A tryptophan in a loop, next to strands lined with hydrophobic and charged side chains, marks this site on a MmcQ/YjbR family DNA-binding protein from Alphaproteobacteria. The binder is a helical minibinder of 94 residues. Nothing here has been assayed: structures and effects on binding alike are a model's predictions.

Target sequence: MTPVEIETFAMALPDATKITLWRRQDVYKVRGKVFAICETDSLSFKATGIAYAVLVQDGPGRPAPGFVPGHWVNMPLSEVAPDDAADWIATSYRLAAAGLSKTARAELGIG

Starting sequence, the first working design: GSENLSPEERVEYLKQIVSELKKILKDLKNIERLDYVIELAKKAVPKEDKEKMVENLEKLRIFAKDLDDPDNKNWLIKQIKEKIEYAEEEIKKQ

Predicted starting complex, target first:
């Protein structure tokens, strides 16, 4: 996949915002919470503990640099299929938004 | 401007940038030190990188608004370390 295709999935989510940092680090946020990071050749996202174990132990994923191991996966974009990207980004969004207030979650339609 | 600095003066400012960023790493509540880092960057960062570097430093405050979130905290730490590495590489170029 390409960074433009990743942006399409991430920005389709409610109230998603993009901050582009130095050297094309696209940071996607919801209400101040980071849920995805796209670099030139990789995607980082938050996963459940089970999904992290599957992607990192049994798959091509690696622990995302700068995050606590066990929660954030870094995937080479060459290993990312569109349906997987959509699921991983949406799951990461829900995990990031889970830490928001009840009012904010209701506004986003996630409970 | 940066065009008026000797290599030795540029290295001195770049070392101060590294020093101030390391103080922020020791305690992220020192994020206000970015004001001084930005002023040093306006002087010491080469013209081709200066605008983007200053803009990126300004954006780091956004992550500092929620340091209780470990993901925001860890990402801010990573960004500060990357700016230290940038300044250290610029020192080597002098």
């Amino acid at each position: 996949m390409t960074p433009v295709e990743i942006e399409t999935f991430a920005m389709a989510l409610p109230d998603a915002t993009k901050i582009t940092l130095w050297r094309r680090q696209d940071v996607y946020k919801v209400r101040g919470k980071v849920f995805a990071i796209c670099e030139t050749d990789s995607l980082s996202f938050k996963a459940t503990g089970i999904a992290y174990a599957v992607l990192v132990q049994d798959g091509p994923g690696r622990p995302a640099p700068g995050f606590v191991p066990g929660h954030w996966v870094n995937m080479p974009l060459s290993e990312v299929a569109p349906d997987d990207a959509a699921d991983w980004i949406a799951t990461s969004y829900r995990l990031a938004a889970a830490g928001l207030s009840k009012t904010a979650r209701a506004e986003l339609g996630i409970g | 401007g940066s065009e008026n600095l000797s290599p030795e003066e540029r290295v001195e400012y770049l070392k101060q940038i590294v020093s101030e960023l390391k103080k922020i790493l020791k305690d992220l509540k020192n994020i206000e030190r970015l004001d001084y880092v930005i002023e040093l960057a306006k002087k010491a960062v080469p013209k081709e990188d200066k605008e983007k570097m200053v803009e990126n430093l300004e954006k780091l405050r956004i992550f500092a608004k929620d340091l209780d979130d470990p993901d925001n905290k860890n990402w801010l730490i990573k960004q500060i370390k990357e700016k230290i590495e940038y300044a250290e590489e610029e020192i080597k170029k002098q």

What happens with Asp71Leu + Asn74Gln, which removes a charge and lengthens an amide in the binder's fourth helix?

Prediction: The candidate ranks lower than the working design. Neither can be placed reliably on the target, so contacts cannot explain the difference. Like every lower-ranking candidate, it is set aside.

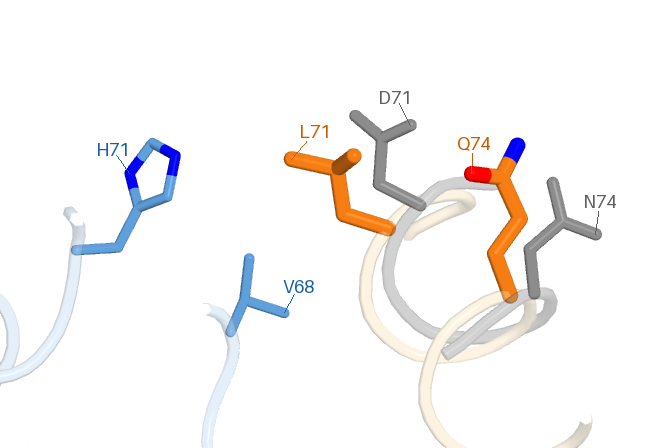
Asp71Leu + Asn74Gln near target Val68 and His71, with the old binder overlaid on the new pose, old side chains gray, new ones orange and target residues blue. Dashes in these pictures mark polar contacts in a single prediction; the text goes by what most predictions agree on, which may be fewer bonds.

Does Tyr86Val, exchanging a ring for a small branched side chain later in that helix, help?

Prediction: It ranks lower. The binder's placement is still uncertain, so the drop cannot be traced to a lost interaction.

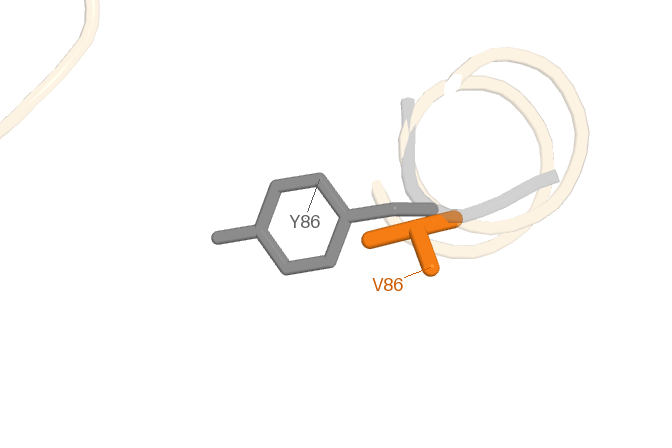
Tyr86Val, with the old binder overlaid on the new pose and no target residue close enough to draw.

What about Met53Gln + Asp66Ile, making the binder's third helix more polar and the following loop more hydrophobic?

Prediction: This pair also ranks lower, again without a dependable pose to interpret. The starting sequence remains the working design.

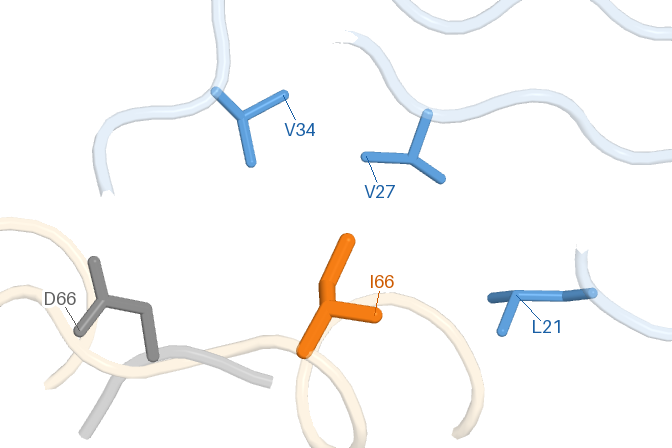
Asp66Ile near target Leu21, Val27 and Val34, with the old binder overlaid on the new pose.

How does Asn56Ser + Trp75Ile fare, shrinking a side chain in each of the third and fourth helices?

Prediction: It ranks far higher and becomes the working design. The binder now has a well-defined pose, with Ser56 against target Trp22 and Ile75 among target Val27, Val34, Ile37 and Phe67. Isoleucine plausibly fits a hydrophobic patch where tryptophan is too bulky, though the two edits' contributions cannot be separated.

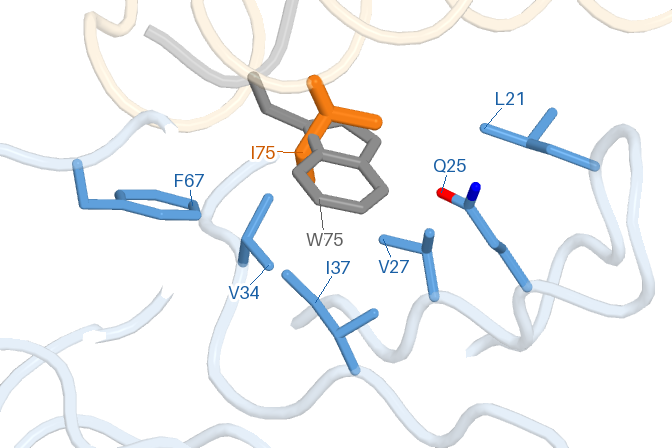
Trp75Ile among target Leu21, Gln25, Val27, Val34, Ile37 and Phe67.

What follows from Phe63Leu + Asn72His, which takes a ring from the third helix and adds one to the fourth?

Prediction: The candidate is predicted to bind more weakly. Binder Phe63 lies across target Ile19, Leu21, Val27 and Lys29, whereas leucine only grazes that surface and misses Val27. Binder His72 keeps the asparagine's hydrogen bond to the target's Gly32 backbone but loses the one to Lys29, and binder Asp66 loses its salt bridge to that lysine. Thinner packing and lost polar contacts could both contribute.

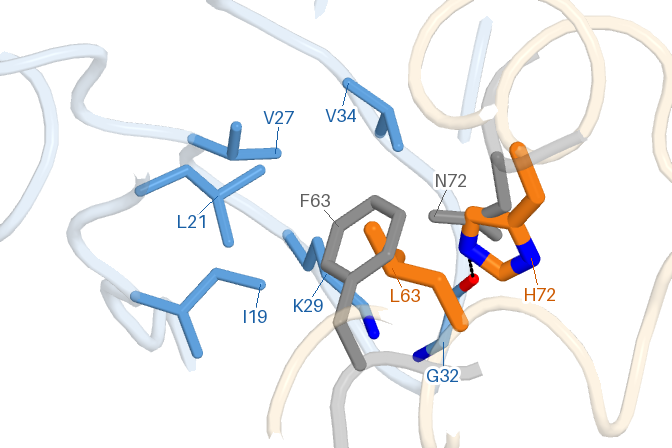
Phe63Leu + Asn72His beside target Ile19, Leu21, Val27, Lys29 and Gly32.

Where does Asp69Thr + Asn72Gln land, neutralizing a binder loop residue and lengthening a nearby amide?

Prediction: It ranks far lower. In the working design, Asp69 only brushes target Gly32, Lys33 and Val34, while Asn72 hydrogen-bonds to target Lys29 and the Gly32 backbone. The candidate has no reliable placement. Those bonds may depend on asparagine's exact reach, or the loop's negative charge may matter near the target's lysines.

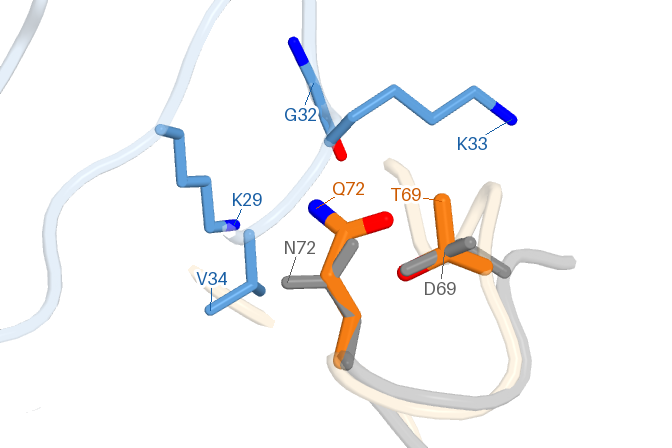
Asp69Thr + Asn72Gln overlaid on the earlier design's pose, near target Lys29, Gly32, Lys33 and Val34.

What does reversing a charge in the third helix with Lys52Glu do?

Prediction: This candidate is predicted to bind far more tightly, and the edit is carried forward. Lysine hardly reaches target Trp22, but glutamate rests against it and hydrogen-bonds to the backbone of target Arg23. An acid probably also suits the neighborhood of target Arg23 and Arg24 better than a base does. Elsewhere, binder Lys59, Ile62 and Lys78 gain contacts with target Leu21, Ile19 and Gln25, respectively, although binder Asp66 loses its salt bridge and Ile75 leaves target Val27.

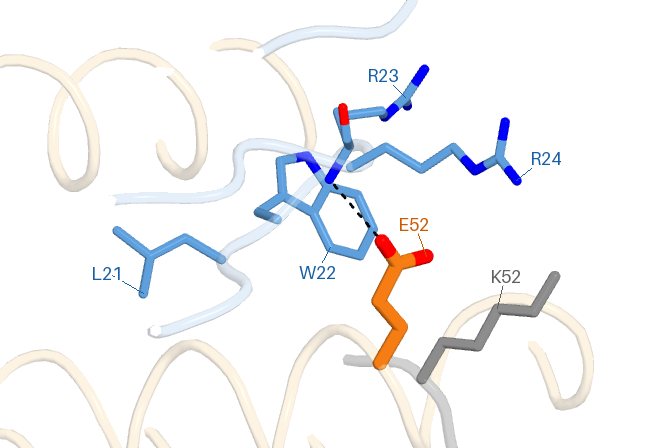
Lys52Glu beside target Leu21, Trp22, Arg23 and Arg24.

How does the same reversal farther along the helix fare in Lys59Glu + Gln79Met?

Prediction: The pair ranks far lower. Binder Lys59 lies along target Ile19 and Leu21 and hydrogen-bonds to the Thr20 backbone; glutamate keeps only the Ile19 contact. In the fourth helix, Met79 still touches target Leu21 but lacks glutamine's hydrogen bond to target Gln25. Binder Glu52 and Ser56 also lose their bonds to the target's loop backbone, suggesting a broadly loosened polar network.

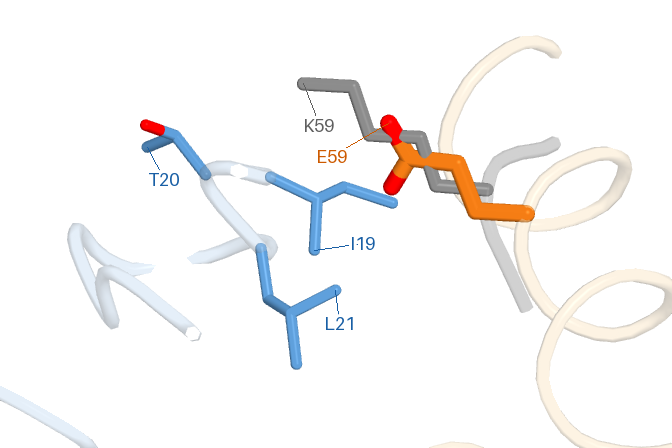
Lys59Glu beside target Ile19, Thr20 and Leu21.

What comes of Lys78Met + Glu82Arg, which rearranges the charges on the fourth helix?

Prediction: It ranks higher and becomes the working design. Both old side chains hydrogen-bond to target Gln25. Binder Met78 now merely skims target Gln25, Pro65 and Phe67, while Arg82 forms a salt bridge with target Glu39. Binder Ile75 regains target Val27, and Gln79 adds a bond to the target's Trp22 backbone. The new charge pair is a likely contributor, but neither edit is tested alone.

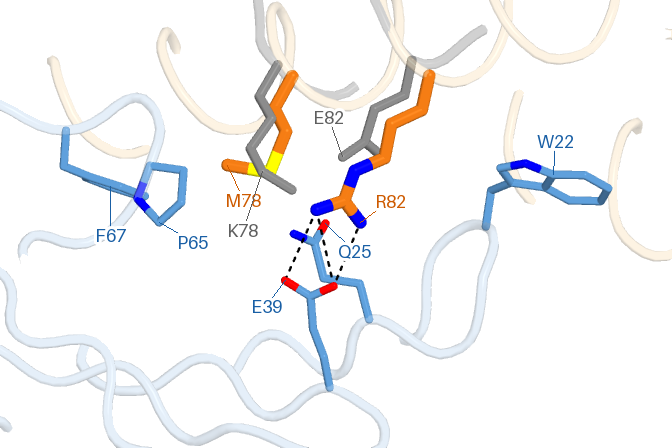
Lys78Met + Glu82Arg near target Trp22, Gln25, Glu39, Pro65 and Phe67.

What do larger side chains on the third helix bring in Ser56Phe + Lys59Arg?

Prediction: The candidate is predicted to bind far more weakly. Binder Phe56 spreads over target Thr20, Leu21 and Trp22 but lacks serine's hydrogen bond to the Trp22 backbone. Binder Arg59 keeps the bond to target Thr20 while losing Ile19. Binder Asp49 and Glu52 both let go of the tryptophan loop, so the added bulk may displace the helix, despite a new salt bridge from binder Glu85 to target Arg23.

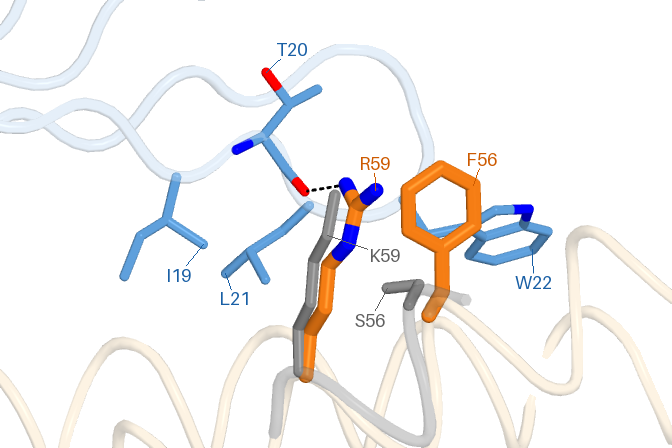
Ser56Phe + Lys59Arg beside target Ile19, Thr20, Leu21 and Trp22.

How does Phe63Ile + Arg82Lys compare, keeping one position hydrophobic and the other positive?

Prediction: It ranks lower. Of the target surface under binder Phe63, isoleucine retains only Leu21. Binder Lys82 leans on target Trp22 instead of pairing with Glu39. Shape and reach appear to matter even when the chemical class is preserved.

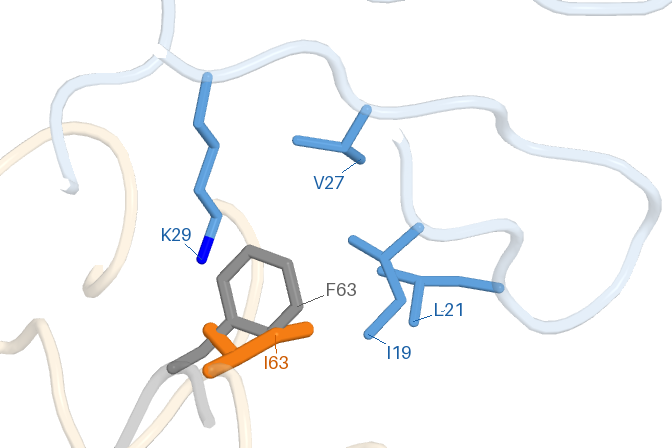
Phe63Ile beside target Ile19, Leu21, Val27 and Lys29.

What if Lys59Val + Asp69Gln removes a positive and a negative charge together?

Prediction: Weaker binding is expected. Binder Val59 touches target Ile19 but loses Leu21, and its side chain cannot hydrogen-bond to the Thr20 backbone. Binder Asp69, by now in a salt bridge with target Lys33, gives way to a glutamine that only hydrogen-bonds to it. Either loss could account for the drop.

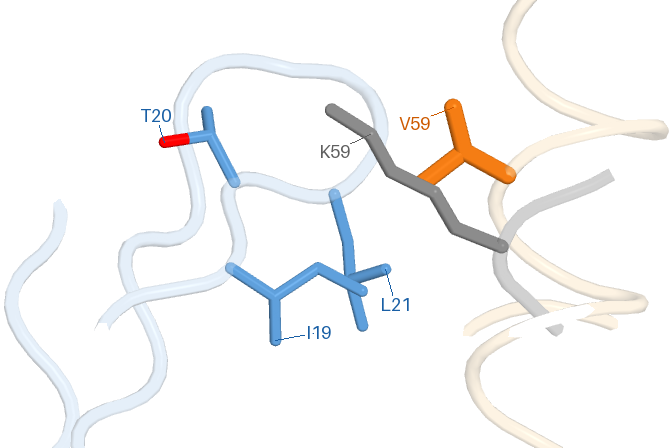
Lys59Val beside target Ile19, Thr20 and Leu21.

What is the effect of Phe63Tyr + Gln79Phe, adding a hydroxyl at one position and a ring at the other?

Prediction: This candidate ranks far lower. Binder Tyr63 makes only glancing contact with the target residues that phenylalanine covers, perhaps because its hydroxyl is poorly accommodated there. Binder Phe79 meets target Leu21, Gln25 and Val27 but gives up the hydrogen bonds to Gln25 and the Trp22 backbone. Added packing from binder Ile77 and Met78 apparently does not compensate.

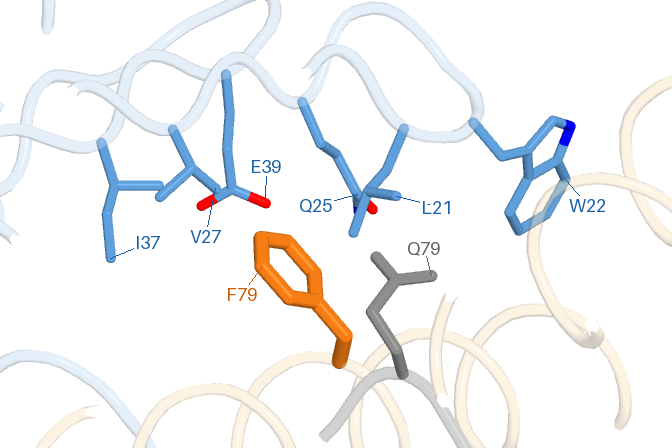
Gln79Phe among target Leu21, Trp22, Gln25, Val27, Ile37 and Glu39.

Does Asp49Ile + Met53Ile, placing branched hydrophobic residues early in the third helix, change the ranking?

Prediction: It ranks lower. Both original side chains lie against target Trp22. Binder Ile53 still does, but Ile49 has no consistent target contact. Greater hydrophobicity seems to offer little unless the side chain actually meets the tryptophan.

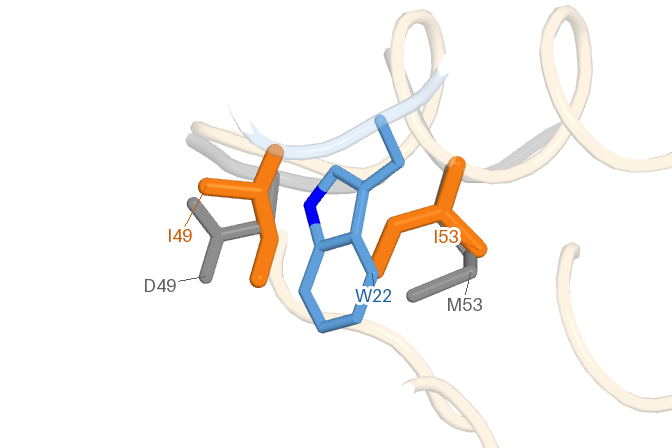
Asp49Ile + Met53Ile near target Trp22.

How does Lys59Glu + Ile75Gln do, pairing the charge reversal with a polar residue in the fourth helix?

Prediction: It is predicted to bind far more weakly. Binder Glu59 keeps its packing against target Ile19 and Leu21 but again lacks the Thr20 backbone bond. Binder Gln75 hydrogen-bonds to the backbone of target Pro65 and Gly66 and still touches Phe67, yet leaves Val27, Val34 and Ile37. Uncovering that hydrophobic patch is probably costly, though the other edit may share responsibility.

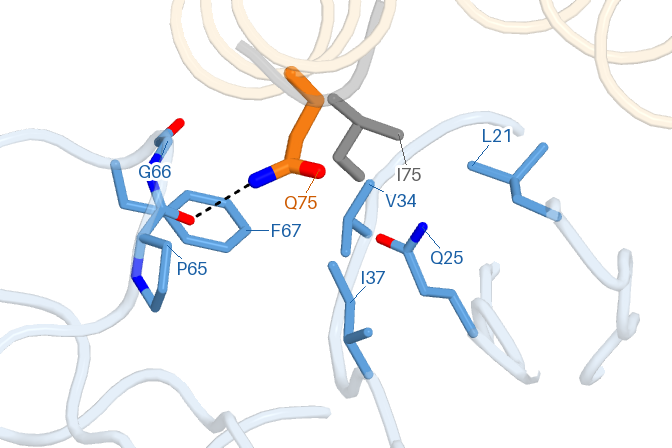
Ile75Gln among target Val34, Ile37, Pro65, Gly66 and Phe67.

What results from shortening a side chain on each of these helices with Phe63Val + Arg82Asn?

Prediction: The pair ranks lower. Binder Val63, like isoleucine, reaches only target Leu21, and neutral Asn82 rests on target Trp22 with no salt bridge to Glu39. This echoes the earlier pair at these positions and likewise leaves their effects entangled.

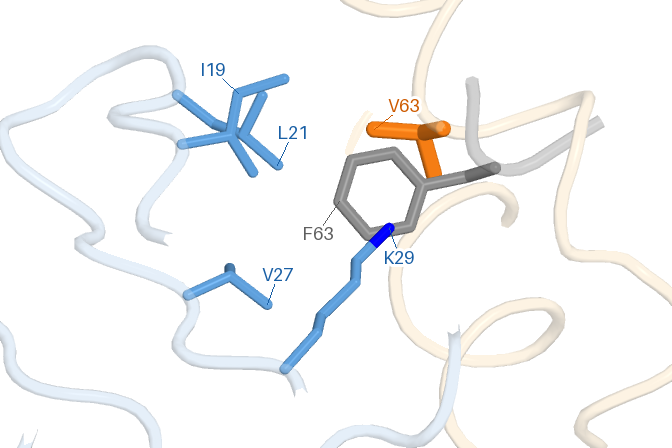
Phe63Val beside target Ile19, Leu21, Val27 and Lys29.

What does Met53Glu do by introducing an acid into the third helix?

Prediction: It ranks lower. Glutamate keeps methionine's packing against target Trp22 and adds a hydrogen bond to it, so the local contacts do not explain the result. Other contacts shift both ways: binder Leu57 and Leu60 reach the tryptophan while Asp49 leaves it, and binder Asp71 and Ile75 lose target Val34 and Val27, respectively.

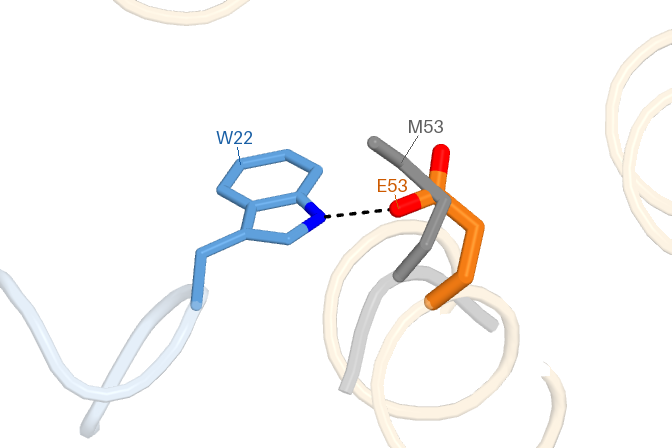
Met53Glu beside target Trp22.

The best design overall carries Lys52Glu + Asn56Ser + Trp75Ile + Lys78Met + Glu82Arg. It ranks far higher than the start, and its interface is predicted with confidence.

Final sequence: GSENLSPEERVEYLKQIVSELKKILKDLKNIERLDYVIELAKKAVPKEDKEEMVESLEKLRIFAKDLDDPDNKNILIMQIKRKIEYAEEEIKKQ

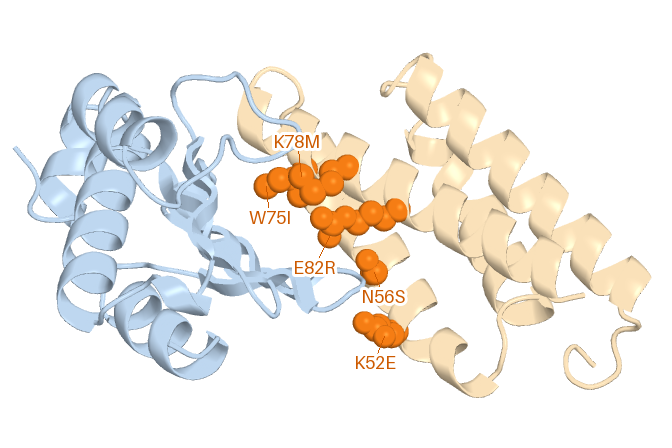
The whole final complex, with the target pale blue, the binder pale orange and side chains that differ from the start as orange spheres.

Against this target, the predictions favor well-fitted hydrophobic side chains over the strands: isoleucine at binder position 75 for target Val27, Val34, Ile37 and nearby Phe67, and phenylalanine at binder position 63 for target Ile19, Leu21, Val27 and Lys29. Around target Trp22, they favor binder Glu52 and a small Ser56, both bonded to the loop's backbone, with binder Asp49, Met53, Lys83 and Tyr86 packed against the tryptophan.

The favored polar side chains each reach a particular partner. Binder Lys59 bonds to the target's Thr20 backbone, Asn72 to target Lys29, Asn74 to the target's Gly66 backbone and Gln79 to target Gln25. Binder Asp69, Asp71 and Arg82 pair with the opposite charges of target Lys33, Lys46 and Glu39, respectively.

On the binder, the predictions disfavor lysine at 52, glutamate at 53, bulk at 56, tryptophan or glutamine at 75, replacements for Phe63, and edits that give up the polar contacts at 59, 69, 72, 79 or 82. The preferences at 52 and 53 rest on single edits; the others are inferred from pairs and deserve more caution.